The target is a ubiquitin-60S ribosomal protein L40-like protein from rays (Batoidea), possibly just one domain of it. The binder is a nanobody, numbered sequentially along its chain.

Target sequence: MGKTYQVFVNGLKGKTNTIDIGESEDDFKRMTVLSLKKKVVEKVLSEVGDTCDLRLLFSNEQLEDKKTLADYGIQDRSTILAVLGLVGGGMYSE

Starting nanobody: QVQLQESGGGLVQAGGSLRLSCAASGSSFSTYDAGWYRQAPGKEREFVATIYSEGSTSYADSVKGRFTISRDNAKNTVYLQMNSLKPEDTAVYYCAVIRLSRGGSGRIEVYWGQGTQVTVSS

Predicted structure:
Amino acid sequence: MGKTYQVFVNGLKGKTNTIDIGESEDDFKRMTVLSLKKKVVEKVLSEVGDTCDLRLLFSNEQLEDKKTLADYGIQDRSTILAVLGLVGGGMYSE
Amino acid sequence: QVQLQESGGGLVQAGGSLRLSCAASGSSFSTYDAGWYRQAPGKEREFVATIYSEGSTSYADSVKGRFTISRDNAKNTVYLQMNSLKPEDTAVYYCAVIRLSRGGSGRIEVYWGQGTQVTVSS
């Protein structure tokens, strides 16, 4: 059962970013939203370049940092929307 | 509020090693994640390595097994040990520190250094 669990993240400058979570279903299910956000930041930091706000959404529900991927029913290869906001409260979404 | 100064770059032959340092000024360094990014001429800046505030690490596939990131919170410093260097590693290396605010809008605080040149000759 050697498989890489991953999610897709849309909404960042017209790109879909693939985020590798791990090779264990248990690690995937137990991953917190905060940890996922850190992986997303790692992928896009060179493009963001500056202080901003990041929110993640799944099925139109905003993901809370302390909850896990399993809490939202997020599965391998699910698609998550990332929304970047300007510092000071503006919102960018594509 | 955080200022970063990289050092340790230079010219090295393929197969050689370099150790980069990034000294941070300001308070609360231990609460930030820290990382290294690099940019080769004519290319976009790319991820190299991150060390998180809780101590775990992540590496780009192209450097796994050759590069090691570490941090010394007492000295407000993050390091990148680069071994088995290749000409493809030639780039300006940038230090970054990042913090995500918990529980809120997900504010990403980002601070960058000015970069240090690494040149690997064949």

The site is a helical face of the target, running from Leu34 to Ser46, and the neighboring loop and strand from Gly49 to Leu54. It mixes nonpolar side chains, such as Val41 and Leu45, with charged ones, such as Lys38 and Glu42. The nanobody's CDR3 lies along the strand, while CDR1, CDR2 and framework residues meet the helix. All structures and binding effects here are computed estimates, and none has been measured.

## Trial 1: A96M, L100W, I108N

In CDR3, Ala96 grazes target Leu45, Leu100 rests against target Leu34, Lys37 and Lys38, and Ile108 contacts target Val41, Cys52 and Leu54. This variant is a weaker predicted binder than the starting design. It has no reliable pose, so new contacts cannot be read. A polar asparagine may suit that nonpolar patch poorly.

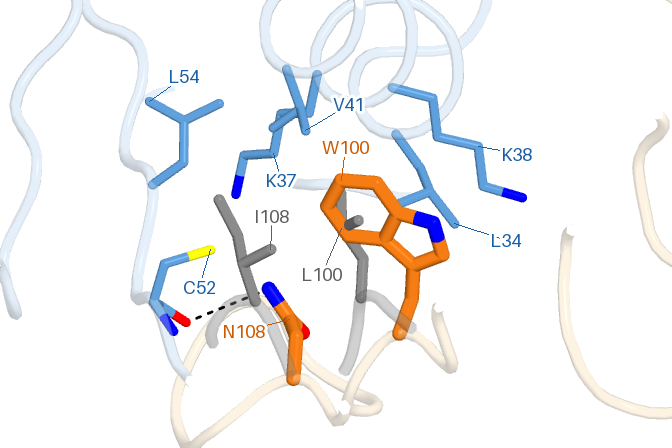
I108N and L100W near target Leu34, Val41 and Leu54, with old side chains gray, new ones orange and target residues blue. These views use one predicted model apiece and draw its polar contacts as dashes; a bond that most other predictions lack is treated as absent in the text.

## Trial 2: A96D, G103K, S105K

These CDR3 residues only brush the target, Ala96 at Leu45, Gly103 at Asp65 and Ser105 at Asp53. The computed result is much weaker binding, with an uncertain pose. Lysines near aspartates look attractive, but any benefit may be outweighed by placing a charge beside target Leu45.

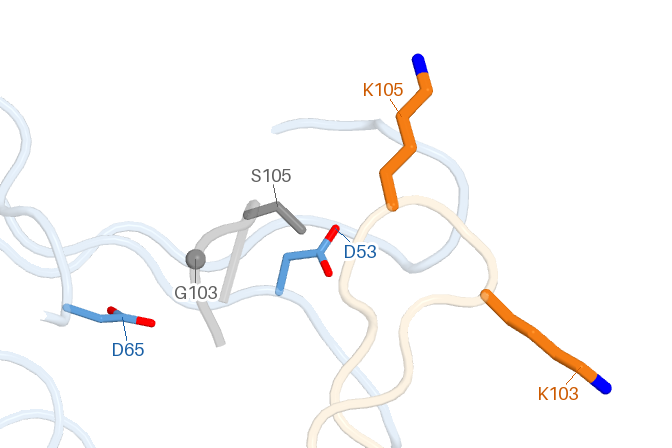
S105K and G103K near target Asp53 and Asp65, laid onto the earlier design's pose.

## Trial 3: S58A, V110I

Ser58 in CDR2 hydrogen-bonds to target Glu42, and Val110 in CDR3 lies against target Leu45 and Asp50. The call is that predicted binding is far down. No dependable pose emerges. Alanine lacks the hydroxyl that serves Glu42, a plausible cost, though the two substitutions are not separated.

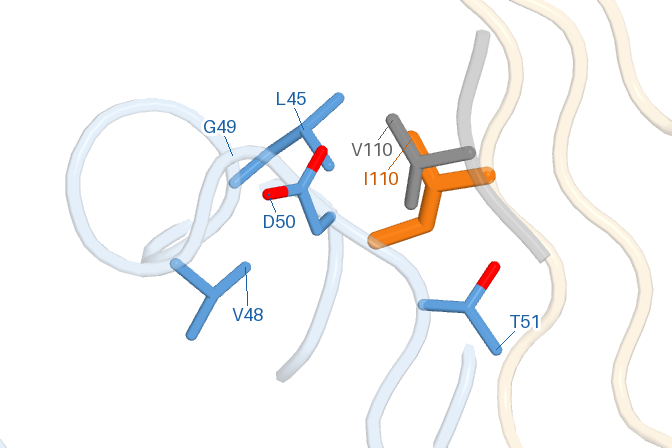
V110I beside target Leu45, Asp50 and Thr51.

## Trial 4: I108E

Ile108 covers target Val41 and Leu54, and its backbone pairs with target Cys52. The glutamate variant is predicted to be a far weaker binder, and its placement is unresolved. Burying a carboxylate among nonpolar groups probably strips away its water without offering a replacement.

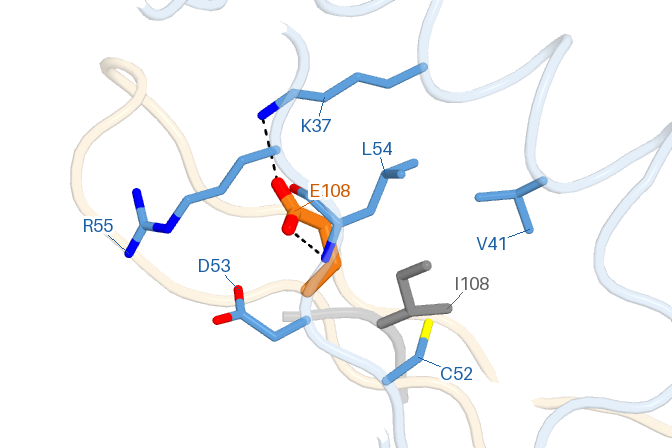
I108E among target Val41, Cys52 and Leu54.

## Trial 5: D33E, S101E, R107N

Asp33 in CDR1 forms a salt bridge with target Lys38. In CDR3, Ser101 skims target Asp65 and Arg107 pairs with target Asp53. Computation gives much weaker binding and no trustworthy pose. Removing a positive charge and adding a negative one near two target aspartates may be responsible.

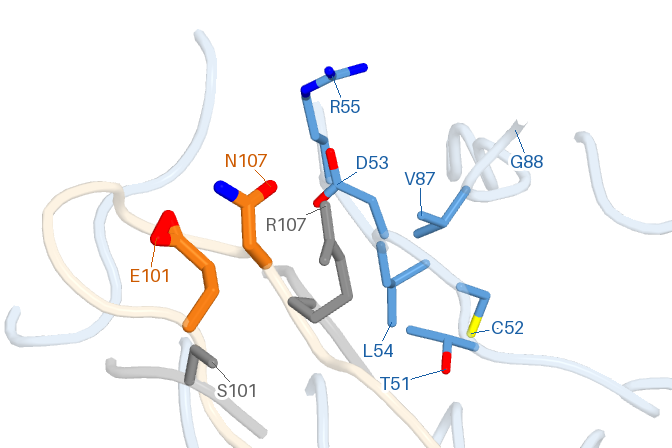
R107N and S101E, with target Thr51, Asp53 and Val87.

## Trial 6: V110S

Val110 touches target Leu45 and Asp50, and its backbone hydrogen-bonds to target Thr51. Here predicted binding is down, and the pose is unsettled. Serine is probably too small and polar to cover Leu45.

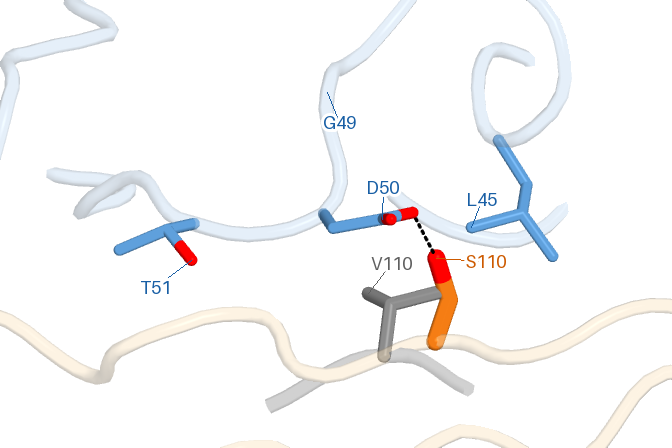
V110S beside target Leu45, Gly49 and Asp50.

## Trial 7: T50V, S58V, R107D

In CDR2, Thr50 sits at the fringe of target Glu42 and Ser58 hydrogen-bonds to it, while Arg107 pairs with target Asp53. This variant is modelled as a far weaker binder, without a credible pose. Two hydroxyls vanish around Glu42 and the charge facing Asp53 is reversed, and either change could hurt.

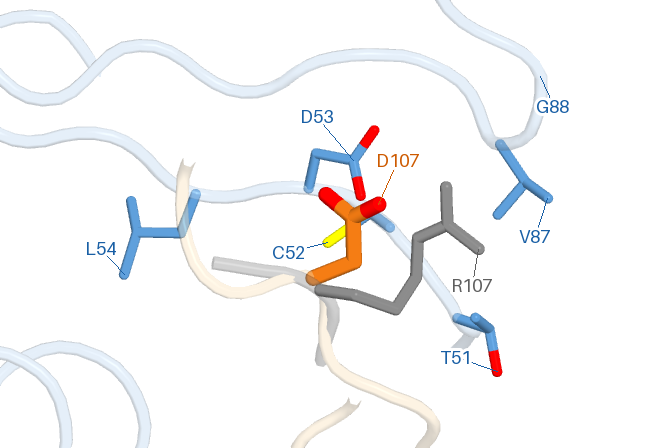
R107D near target Thr51 and Asp53, laid onto the earlier design's pose.

## Trial 8: V110H

Val110 meets target Leu45 and Asp50 at the turn from helix to strand. The computed result is tighter binding, and this becomes the working design. His110 keeps both contacts and hydrogen-bonds to the backbone of target Gly49, so it likely supplies both bulk and a useful polar group. Elsewhere, binder Thr50 gains a hydrogen bond to target Glu42, while Arg107 loses its salt bridge.

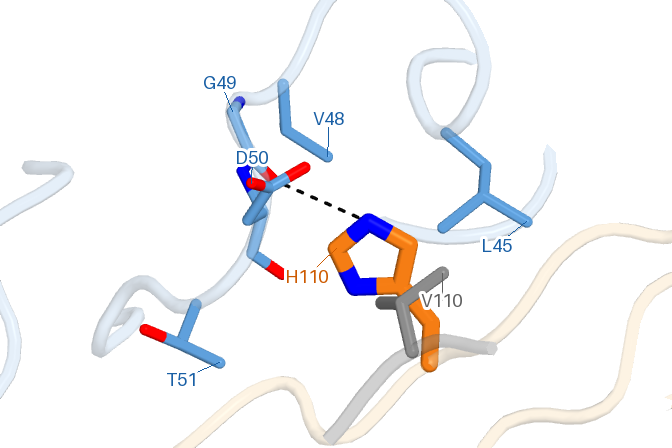
V110H beside target Leu45, Gly49 and Asp50.

## Trial 9: S58D, S101R, R102N

Ser58 hydrogen-bonds to target Glu42, while Ser101 and Arg102 in CDR3 lie at the edge of target Asp65. The prediction is that binding is sharply down from the working design, with no firm pose. An aspartate at 58 would face another carboxylate, making repulsion a reasonable suspect.

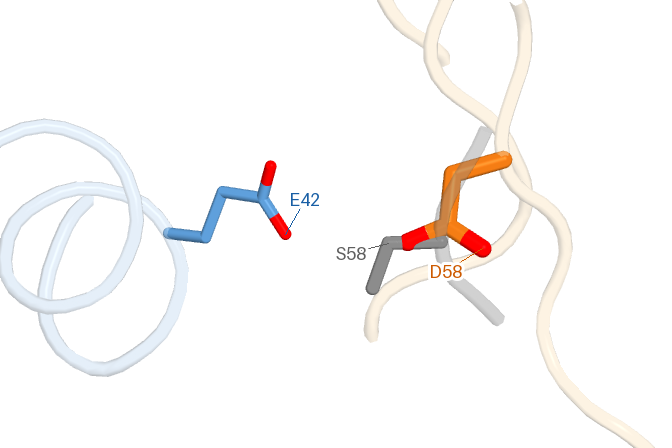
S58D next to target Glu42.

## Trial 10: Y52V, G106F

Tyr52 in CDR2 leans on target Lys38 and hydrogen-bonds to target Glu42. Gly106 in CDR3 pairs backbone to backbone with target Leu54. The variant is expected to be a much weaker binder, and its pose is indeterminate. Valine offers neither tyrosine's reach nor its hydroxyl, and phenylalanine may disturb the backbone pairing.

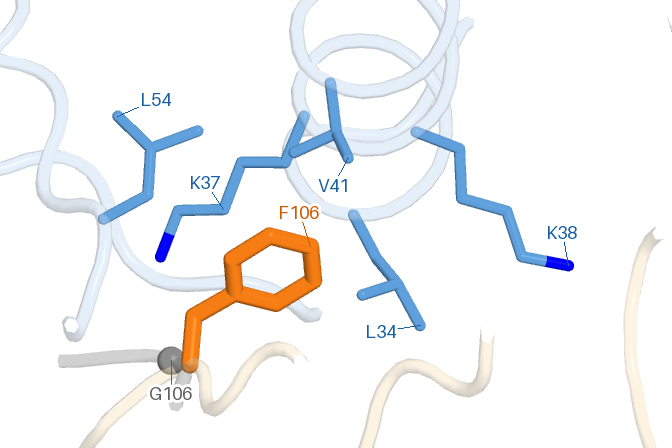
G106F near target Lys37, Val41 and Leu54.

## Trial 11: I108W

In the working design, Ile108 contacts target Val41 and Leu54 and keeps its backbone bond to target Cys52. Computed binding is weaker. Trp108 reaches further, to target Lys37 and Lys38, but binder Leu100 loses touch with target Lys38 and Val41, and binder Gly103 loses a hydrogen bond to target Asp65. The ring seems to compete with Leu100 for one surface.

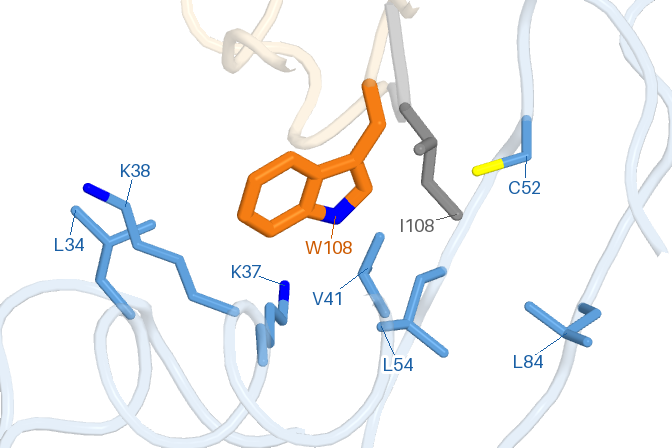
I108W among target Lys37, Lys38, Val41 and Leu54.

## Trial 12: S58A, G104P, H110S

Ser58 bonds to target Glu42, the backbone of Gly104 in CDR3 bonds to target Lys37 and Gln62, and His110 meets target Leu45, Gly49 and Asp50. Predicted binding is far down, and no pose is convincing. Proline restricts the loop, and the other substitutions remove interacting groups, so all three are suspects.

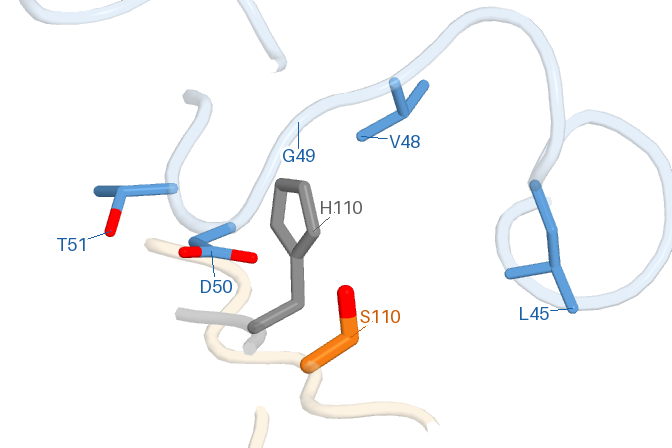
H110S beside target Leu45, Gly49 and Asp50.

## Trial 13: I98F, G104R

Ile98 in CDR3 touches only target Leu45, and Gly104 makes backbone hydrogen bonds to target Lys37 and Gln62. This variant is a far stronger predicted binder and becomes the working design. Phe98 spans target Lys38, Val41, Glu42 and Leu45, while Arg104 makes no lasting contact. Binder Glu54 also gains a salt bridge to target Lys38. Broader coverage of the helix is an appealing explanation, although neither substitution is tested alone.

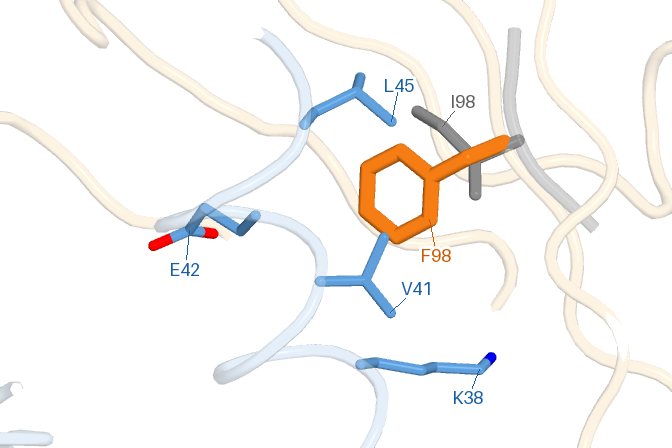
I98F against target Lys38, Val41, Glu42 and Leu45.

## Trial 14: S53E, E54G, L100W

In CDR2, Ser53 hydrogen-bonds to target Lys38 and Glu54 forms a salt bridge with it. Leu100 covers target Leu34, Lys37, Lys38 and Val41. Computation gives much weaker binding. Glu53 takes over the salt bridge, Gly54 loses contact, and Trp100 touches the same residues as leucine. Lys38 loses one polar partner, but the contacts do not fully explain so large a drop.

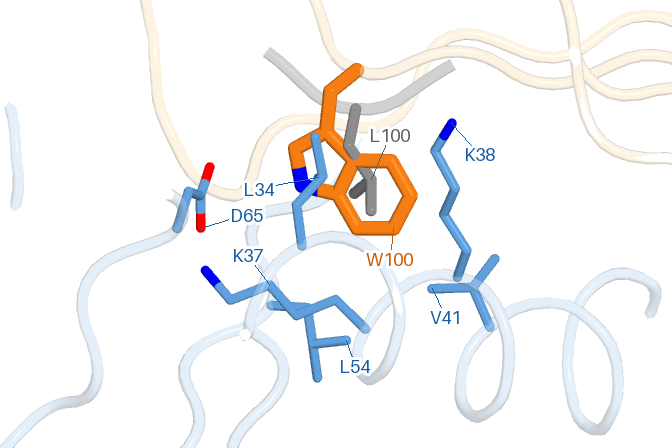
L100W near target Leu34, Lys37, Lys38 and Val41.

## Trial 15: L100E

Leu100 shields target Leu34 and Val41 and the stems of target Lys37 and Lys38. The call is that predicted binding is far down. Glu100 retains only the Leu34 contact and approaches the like charge of target Asp65. Leaving this part of the helix uncovered is a likely cost.

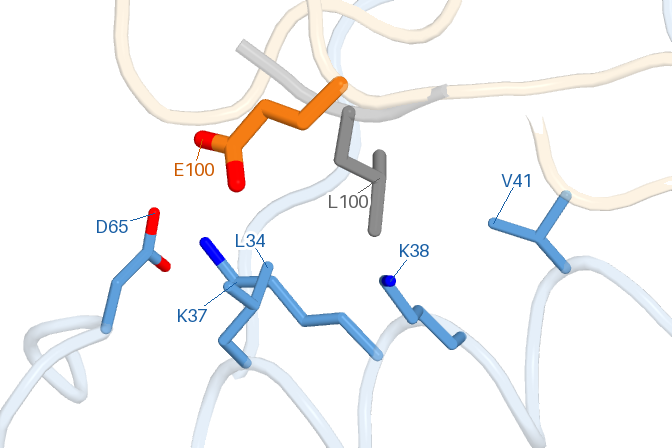
L100E near target Leu34, Lys37 and Asp65.

## Trial 16: L100E, I108W, H110I

Leu100 covers the target helix from Leu34 to Val41, Ile108 contacts target Val41, Cys52 and Leu54, and His110 meets target Leu45, Val48 and Gly49. This variant is a stronger predicted binder and becomes the working design.

Trp108 now covers target Leu34, Lys37, Lys38 and Val41, the surface Leu100 occupied, while Glu100 remains near target Asp65. Ile110 contacts target Leu45 and pairs backbones with target Asp50. L100E and I108W each lowered predicted binding alone, so one may make room that the other fills, though H110I could also contribute.

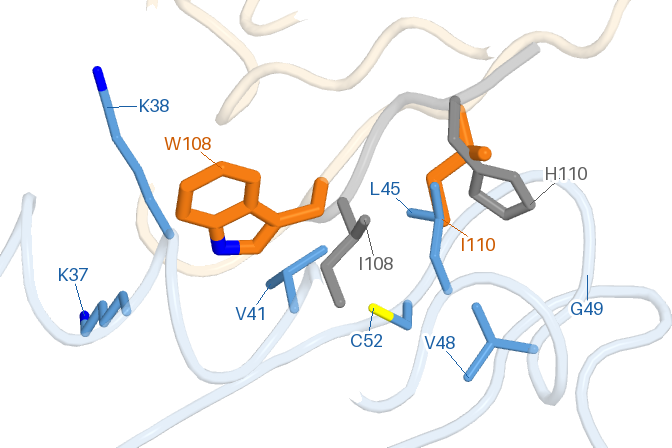
I108W and H110I along target Lys37, Val41, Leu45 and Cys52.

## Trial 17: E100I

Glu100 covers no target surface and sits close to the negative charge of target Asp65. The computed result is weaker binding. Ile100 removes that apparent repulsion and touches target Leu34, so the contacts do not explain the loss. With Trp108 covering the helix, a polar residue at 100 may simply be better accommodated.

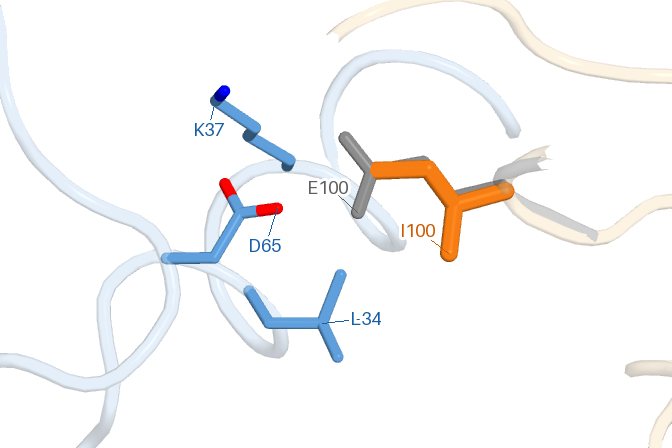
E100I near target Leu34, Lys37 and Asp65.

## What the predictions favor

The best design comes from trial 16 and carries I98F, L100E, G104R, I108W and V110I relative to the start. It is predicted to bind far more strongly, with a confidently modelled interface.

Final nanobody: QVQLQESGGGLVQAGGSLRLSCAASGSSFSTYDAGWYRQAPGKEREFVATIYSEGSTSYADSVKGRFTISRDNAKNTVYLQMNSLKPEDTAVYYCAVFRESRGRSGRWEIYWGQGTQVTVSS

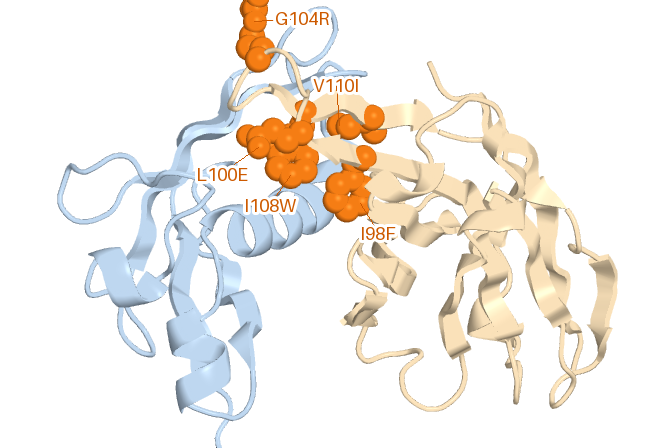
The whole final complex, with the target pale blue, the binder pale orange and side chains that differ from the start as orange spheres.

The predictions favor broad nonpolar coverage of the target helix. Binder Phe98 covers Val41 and Leu45, and Trp108 covers the stretch from Leu34 to Val41. Positions 100 and 108 are best chosen together, as leucine with isoleucine or, in the best design, glutamate with tryptophan. Position 110 needs enough bulk to meet target Leu45, which histidine or isoleucine can provide, alongside framework Tyr37 and Trp112.

Around this core, the models favor polar partners for the target's charges. Binder Thr50, Tyr52 and Ser58 offer hydroxyls to Glu42, binder Asp33, Ser53 and Glu54 engage Lys38, and binder Arg107 pairs with Asp53. The backbone at binder positions 106, 108 and 110 bonds to target Leu54, Cys52 and Asp50.

The predictions argue against glutamate at 108, serine at 110, and vacating the surface under Leu100 without a replacement. Removing the hydroxyls around target Glu42 or the charge of binder Arg107 also looks unfavorable, though that evidence comes only from combined substitutions.